Client: The target is the Calx-beta domain of human adhesion G-protein coupled receptor V1, and the binder is a nanobody.

Target sequence: QLIIIANDDAFGTLQLSAPIVRVAENHVGPIINVTRTGGAFADVSVKFKAVPITAIAGEDYSIASSDVVLLEGETSKAVPIYVINDIYPELEESFLVQLM

Starting nanobody: QVQLQESGGGLVQAGGSLRLSCAASRSLGSNDIVNWYRQPPGMQRELVATITGGGSTDYADSVKGRFTISRDRARNTVYLQMNSLKPEDTGVYYCNAWIPTEYPYVSLGYWGQGTQVTVSS

Folding the sequences together gives this model.
Amino acid sequence: QLIIIANDDAFGTLQLSAPIVRVAENHVGPIINVTRTGGAFADVSVKFKAVPITAIAGEDYSIASSDVVLLEGETSKAVPIYVINDIYPELEESFLVQLM
Amino acid sequence: QVQLQESGGGLVQAGGSLRLSCAASRSLGSNDIVNWYRQPPGMQRELVATITGGGSTDYADSVKGRFTISRDRARNTVYLQMNSLKPEDTGVYYCNAWIPTEYPYVSLGYWGQGTQVTVSS
Repeated sequence: QLIIIANDDAFGTLQLSAPIVRVAENHVGPIINVTRTGGAFADVSVKFKAVPITAIAGEDYSIASSDVVLLEGETSKAVPIYVINDIYPELEESFLVQLM
Repeated sequence: QVQLQESGGGLVQAGGSLRLSCAASRSLGSNDIVNWYRQPPGMQRELVATITGGGSTDYADSVKGRFTISRDRARNTVYLQMNSLKPEDTGVYYCNAWIPTEYPYVSLGYWGQGTQVTVSS
């Protein structure tokens, strides 16, 4: 049986793709990614949280999972937070995303 | 680094049983999570069963009542007991483990190479 020992390029460094993102209320798709630099060995899971400022979870945005998973070799993955386009025209709303 | 080795696959008739093993190259702790996935022919990989380091288990609806995931801490091994097998259970079965890093909210995921299960009618 062969045992293969990988090199010391562990999981790299994880960060959010931008400090501020502005999207229209009717935006479809991902808003922000986690990026991985300095290595892409192994799958990596990181938890995140969304902290409301003026936006309300479940009304203005939704969260599909509390984790972001990057597969081995992936250097960017969408944070599973999505804008909800409701029927009420409202002022600009905001929330904070944090990697834990 | 963790290496995972599956064994116990094979050919079995419908209604039969198999027990799959996933041996880890080092001790699995109380915060580790081990999953069994399967990939049926021509389909994407799907989660079958999960066991946490604390012993909590969960199963896909398609296998509840027929499959049991368990662990033997002394042998660093996780098992999948598969009873009442059906042809739709055919596929490659993969062991997957999530091991926390020194960063409390970051984990690394490891995969075994898989073991074939074929259920004939």

Where is the site?

Consultant: It centers on the target strand from D43 to K47, with F11, F41 and M100 nearby. Numbering is sequential along each chain, without an antibody scheme. All structures and binding effects here are inferred by computation, not observed.

The nanobody's CDR3 lies along that strand, with Y105, S107 and G109 forming backbone hydrogen bonds to target K47, S45 and D43. Binder V106 touches V46, L108 meets F11 and V44, and W98 rests against D43, V44, S45 and V69. From the framework, Q1 contacts target F41 and W111 hydrogen-bonds to D43.

Client: What do S107Y and G109H, both in CDR3, do to this design?

Consultant: The predicted effect is strongly negative. Both positions originally pair with the target backbone, at S45 and D43, and the variant has no reliable pose. Rings may be awkward beside this pairing, but neither swap is isolated. The start remains the running best.

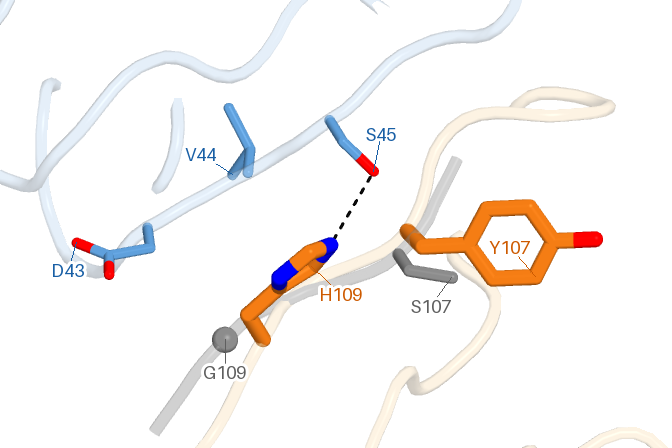
G109H and S107Y near target D43, V44 and S45, with old side chains gray, new ones orange and target residues blue. Here and below, any dashes link polar atoms that lie close in one sampled model; the discussion ignores those that don't recur across predictions.

Client: What about S107R, G109R and neighboring Y110F?

Consultant: This variant outperforms the start in silico and becomes the running best. Both backbone bonds survive, and R109 adds packing and a salt bridge with target D43, giving that acid a positive partner. Y110 has no lasting contact, whereas F110, lacking the hydroxyl, settles against target F11 and A42. These gains plausibly outweigh binder W98 leaving D43 and V44, though the swaps share the credit.

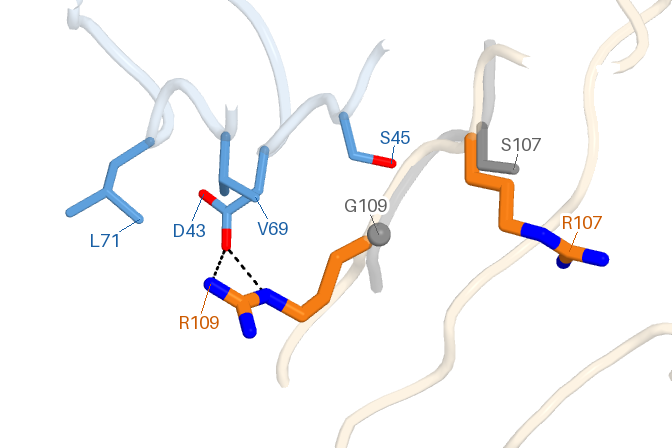
G109R and S107R with target D43, S45, V69 and L71.

Client: How do the CDR3 swaps Y103W and Y105V fare?

Consultant: They are expected to reduce affinity sharply, so the running best stands. Y103 touches target I3 and I4 and hydrogen-bonds to the I4 backbone; W103 keeps none of that. V105 preserves the K47 backbone bond and the contacts with K47 and M100, though its smaller side chain may cover them less well.

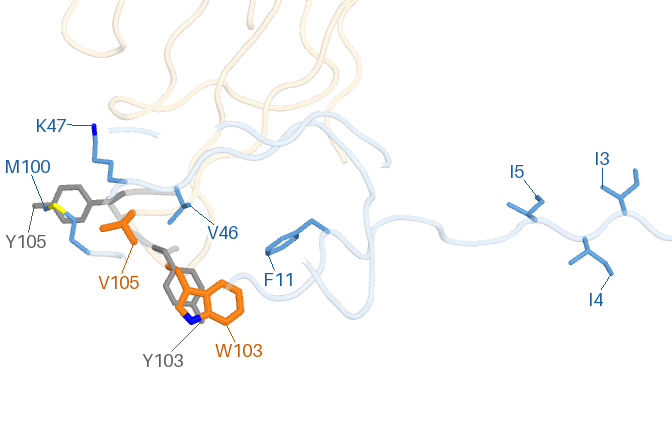
Y105V and Y103W with target I3, I4, I5, F11, V46, K47 and M100.

Client: And Y103R with R107K?

Consultant: The predicted effect is positive, making this the running best. R103 also gives up the tyrosine's contacts, so that loss alone hardly explains the previous trial. K107 retains the S45 backbone bond. Elsewhere, binder T101 gains target F11, V106 gains L14, and F110 trades F11 for F41, while V106 and L108 release I3 and I5. The loop may sit better, but the cause is uncertain.

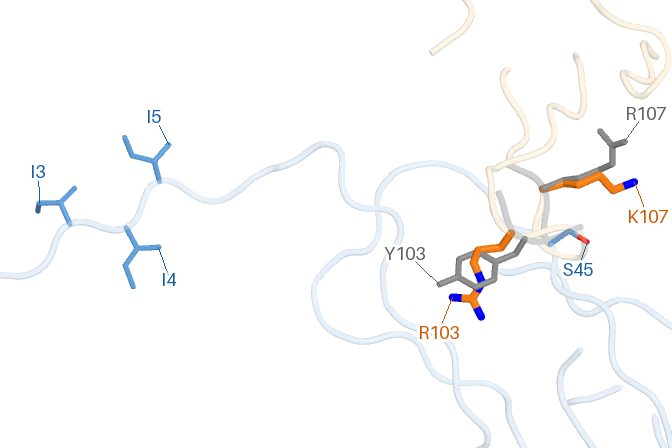
R107K and Y103R with target I3, I4, I5 and S45.

Client: Suppose L28F in CDR1 comes with K107R?

Consultant: That design underperforms the running best in silico and is dropped. Neither leucine nor phenylalanine at 28 holds a target contact, and arginine keeps lysine's backbone bond to S45. The contacts leave the decline unexplained.

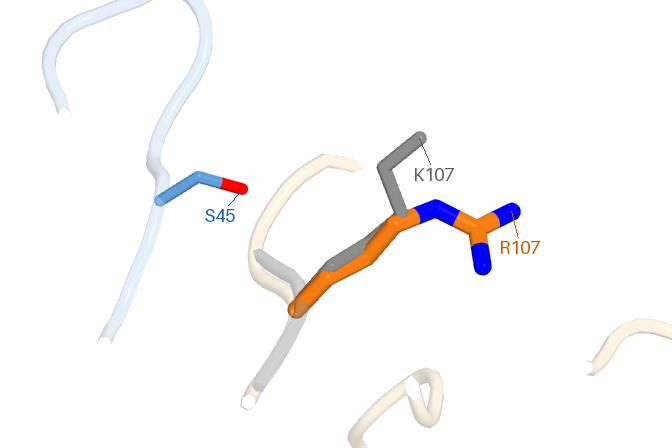
K107R beside target S45.

Client: What if K107R is paired with N31D, also in CDR1?

Consultant: It is expected to be a weaker binder, so neither swap is kept. Position 31 gains a negative charge but has no persistent target contact before or after, and the bond from 107 to S45 remains. Again, no contact accounts for the result.

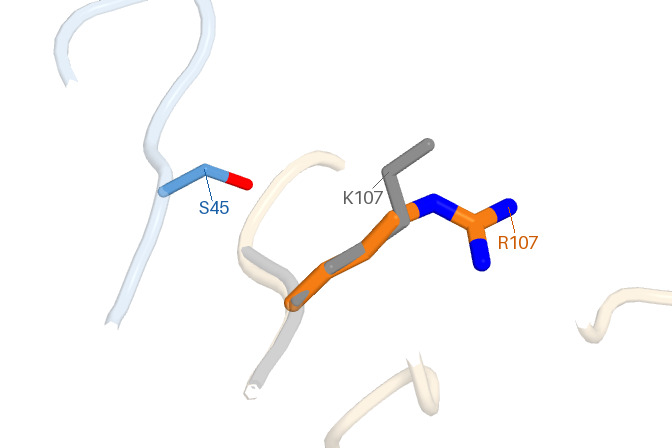
Position 107 with the K107R swap, next to target S45.

Client: How about T101E, L108F and F110L, all in CDR3?

Consultant: The predicted effect is very negative, and the running best is unchanged. E101 loses threonine's contact with target F11, perhaps because a charge suits that ring poorly. F108 still meets F11 and V44, but L110 holds only F41, losing A42. Binder W98 and V106 also lose V69 and L14. New contacts from Q1 to target D9 and K107 to S45 apparently cannot offset the thinner nonpolar packing.

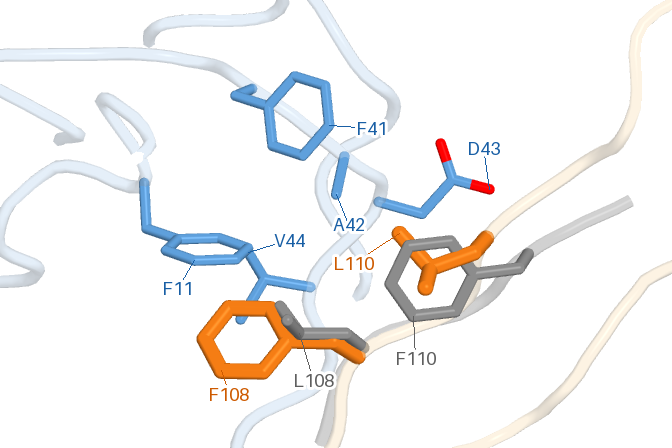
L108F and F110L with target F11, F41, A42, D43 and V44.

Client: What happens with T101V and K107Y?

Consultant: This pair underperforms badly in silico and is discarded. T101 touches target F11 and K107 bonds to S45 in the running best, but the variant cannot be placed with confidence. Tyrosine at 107 also accompanies the first trial's lost pose, which makes it suspect without clearing the valine.

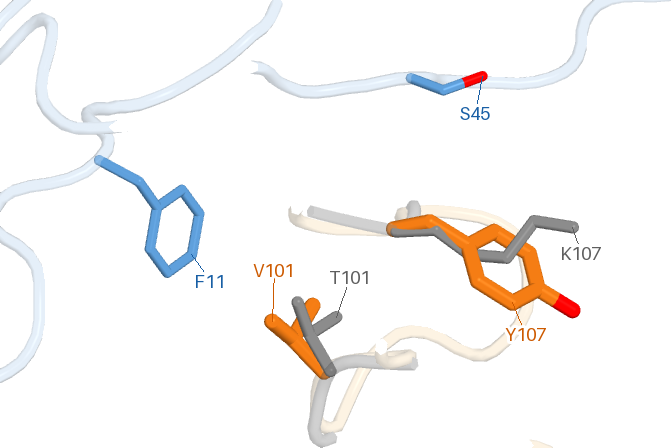
K107Y and T101V with target F11 and S45.

Client: And I33E in CDR1, together with K107R?

Consultant: The combination is expected to enhance affinity and becomes the running best. Neither isoleucine nor glutamate at 33 steadily touches the target, and R107 keeps the S45 backbone bond. Since K107R also appears in two declines, its partner swap seems to matter. E33 might act indirectly, but the contacts show no mechanism.

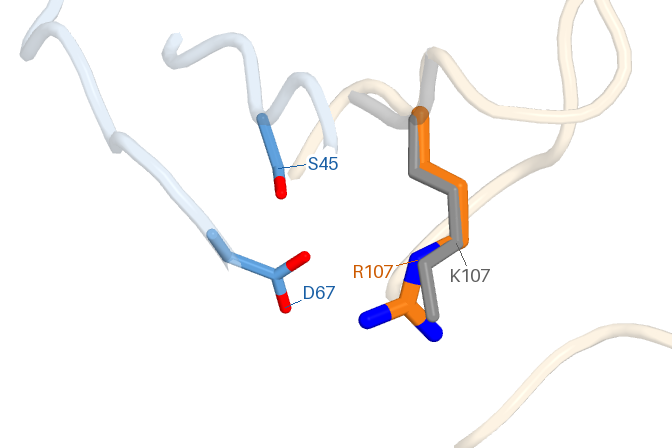
K107R with target S45 and D67.

Client: What comes of Y105W, R107K and F110Y?

Consultant: Their predicted effect is negative, so they are set aside. Both backbone bonds persist, but W105 loses the packing against target K47 while keeping M100. Y110 loses F41 and A42, suggesting its hydroxyl fits poorly there. Binder V106 also leaves V46, although W98 regains D43 and V44.

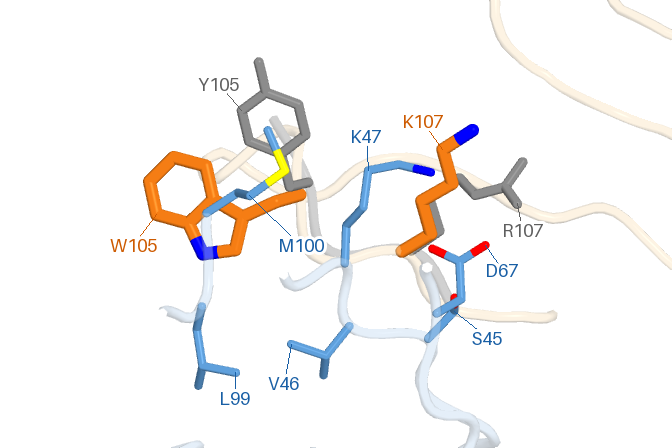
Y105W and R107K with target S45, V46, K47, D67, L99 and M100.

Client: How does V106F do alongside R107N?

Consultant: The variant is expected to be a much weaker binder, with no dependable pose, and is not kept. V106 nestles among target F11, L14 and V46, while R107 pairs with S45. A ring might crowd that hydrophobic patch, but the asparagine could also be responsible.

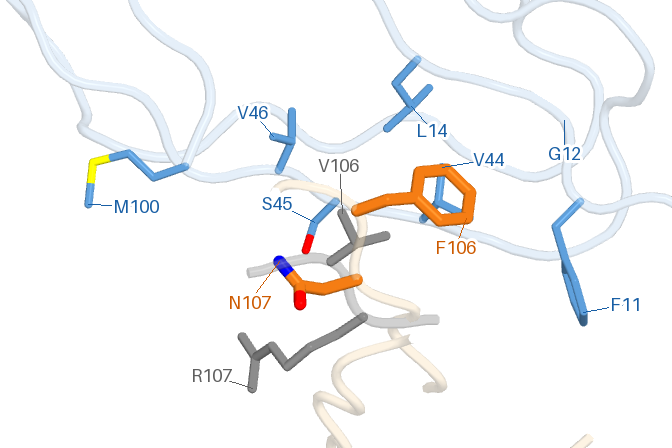
V106F and R107N with target F11, G12, L14, V44, S45, V46 and M100.

Client: And V106W with F110L?

Consultant: These swaps are expected to reduce affinity greatly, leaving the running best in place. W106 keeps valine's three partners and adds target T13, so wider contact does not guarantee a better design. L110 again retains F41 but loses A42. Excess bulk at 106, lost coverage at 110, or both could be the cause.

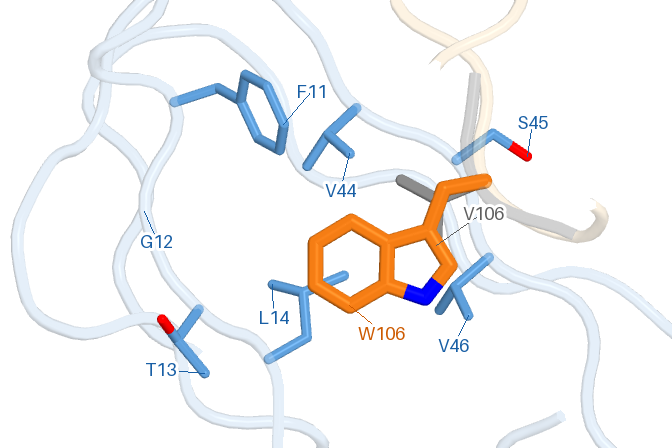
V106W with target F11, G12, T13, L14, V44, S45 and V46.

Client: What do T101N, Y105F and R109K give?

Consultant: A heavily negative predicted effect, so none carries forward. The original residues engage target F11, K47 with M100, and D43, respectively; the variant's placement is too uncertain to read contacts. Lysine preserves the charge at 109 but lacks arginine's broad hydrogen-bonding group. That might matter, though three simultaneous swaps obscure it.

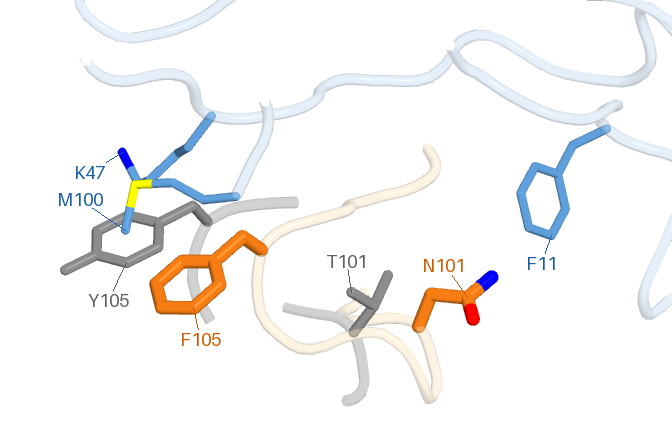
Y105F and T101N with target F11, K47 and M100.

Client: What about R103K and L108D?

Consultant: The design underperforms by a wide margin in silico, has no trustworthy pose, and is dropped. R103 only grazes target L14, V46, L99 and M100, whereas L108 lies against F11 and V44. Putting a charged aspartate on that nonpolar surface is the likelier problem, though it is not isolated.

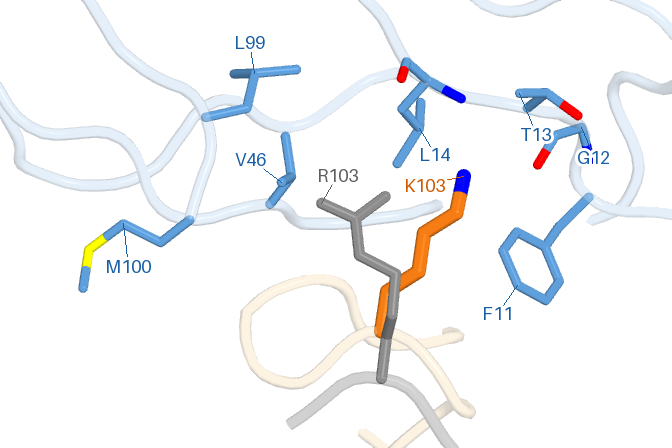
R103K, overlaid on the earlier design's pose, with target F11, G12, T13, L14, V46, L99 and M100.

Client: How do R109G and F110Y, which restore two starting residues, compare?

Consultant: They are expected to reduce affinity steeply, and the running best holds. G109 keeps the backbone bond to target D43 but loses the salt bridge and packing, while Y110 loses F41 and A42. Binder W98 regains D43 and V44, Y105 shifts its packing from K47 to V46, and V106 loses V46. This supports the value of R109 and F110 as a pair.

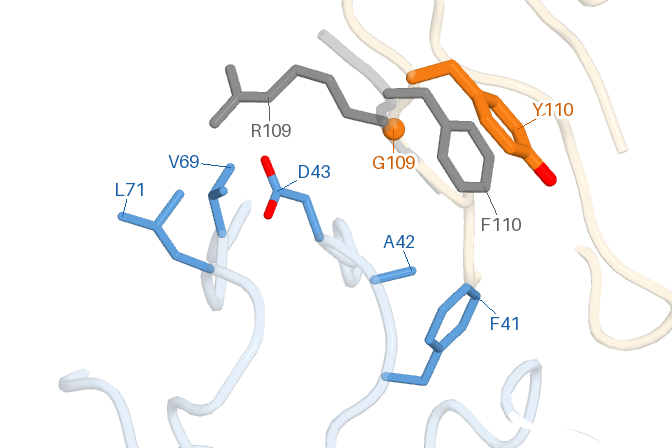
R109G and F110Y with target F41, A42, D43, V69 and L71.

Client: And Y105M, L108K and R109H?

Consultant: This is expected to be a far weaker binder, and it is not adopted. No convincing pose emerges. The swaps remove the ring beside target K47 and M100, put a charge where leucine meets F11 and V44, and replace D43's salt-bridge partner with mostly neutral histidine. Any of these could contribute.

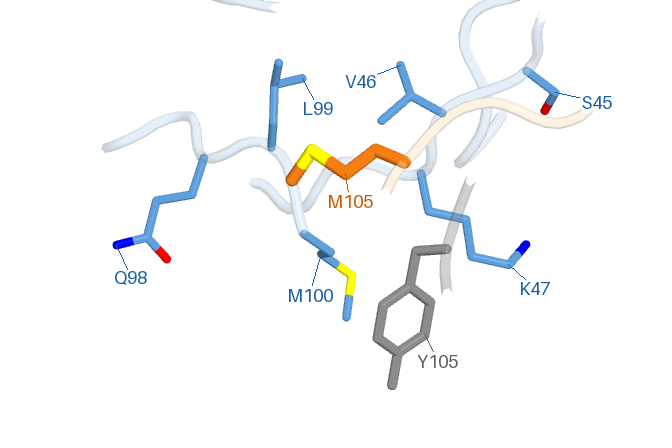
Y105M, overlaid on the earlier design's pose, with target S45, V46, K47, Q98, L99 and M100.

Client: Which design is best overall?

Consultant: The one carrying I33E, Y103R, S107R, G109R and Y110F. It far outperforms the start in silico, and its predicted interface is confident.

Its sequence is: QVQLQESGGGLVQAGGSLRLSCAASRSLGSNDEVNWYRQPPGMQRELVATITGGGSTDYADSVKGRFTISRDRARNTVYLQMNSLKPEDTGVYYCNAWIPTERPYVRLRFWGQGTQVTVSS

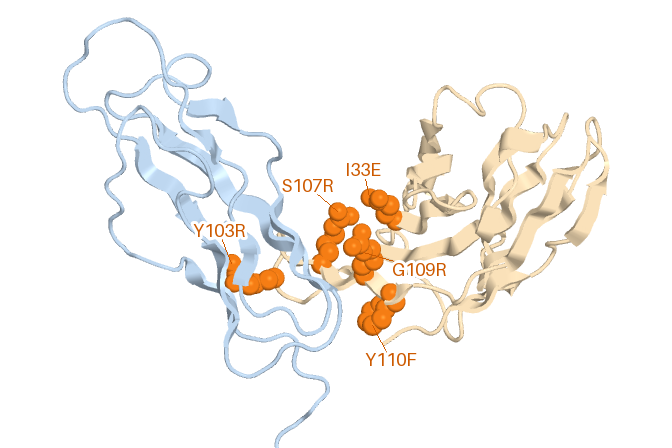
The final complex, with the target pale blue, the binder pale orange and side chains differing from the start as orange spheres.

Client: So what does this target want from a binder?

Consultant: The predictions favor a CDR3 that pairs with the target strand, through backbone bonds from binder 105, 107 and 109 to K47, S45 and D43. They favor arginine at 109 for the D43 salt bridge, arginine or lysine at 107, and tyrosine at 105 against K47 and M100.

Nonpolar contacts complete the fit: compact V106 against target F11, L14 and V46, L108 against F11 and V44, and F110 against F41 and A42. Binder T101 touches F11, W98 covers S45 and V69, and W111 hydrogen-bonds to D43. E33 and R103 accompany gains without a clear contact to explain them.

The predictions disfavor large rings at 106, tyrosine at 107, charges at 108, replacing T101, Y105 or R109, and leucine or tyrosine at 110. Every trial combines swaps, so each single-position preference remains an inference.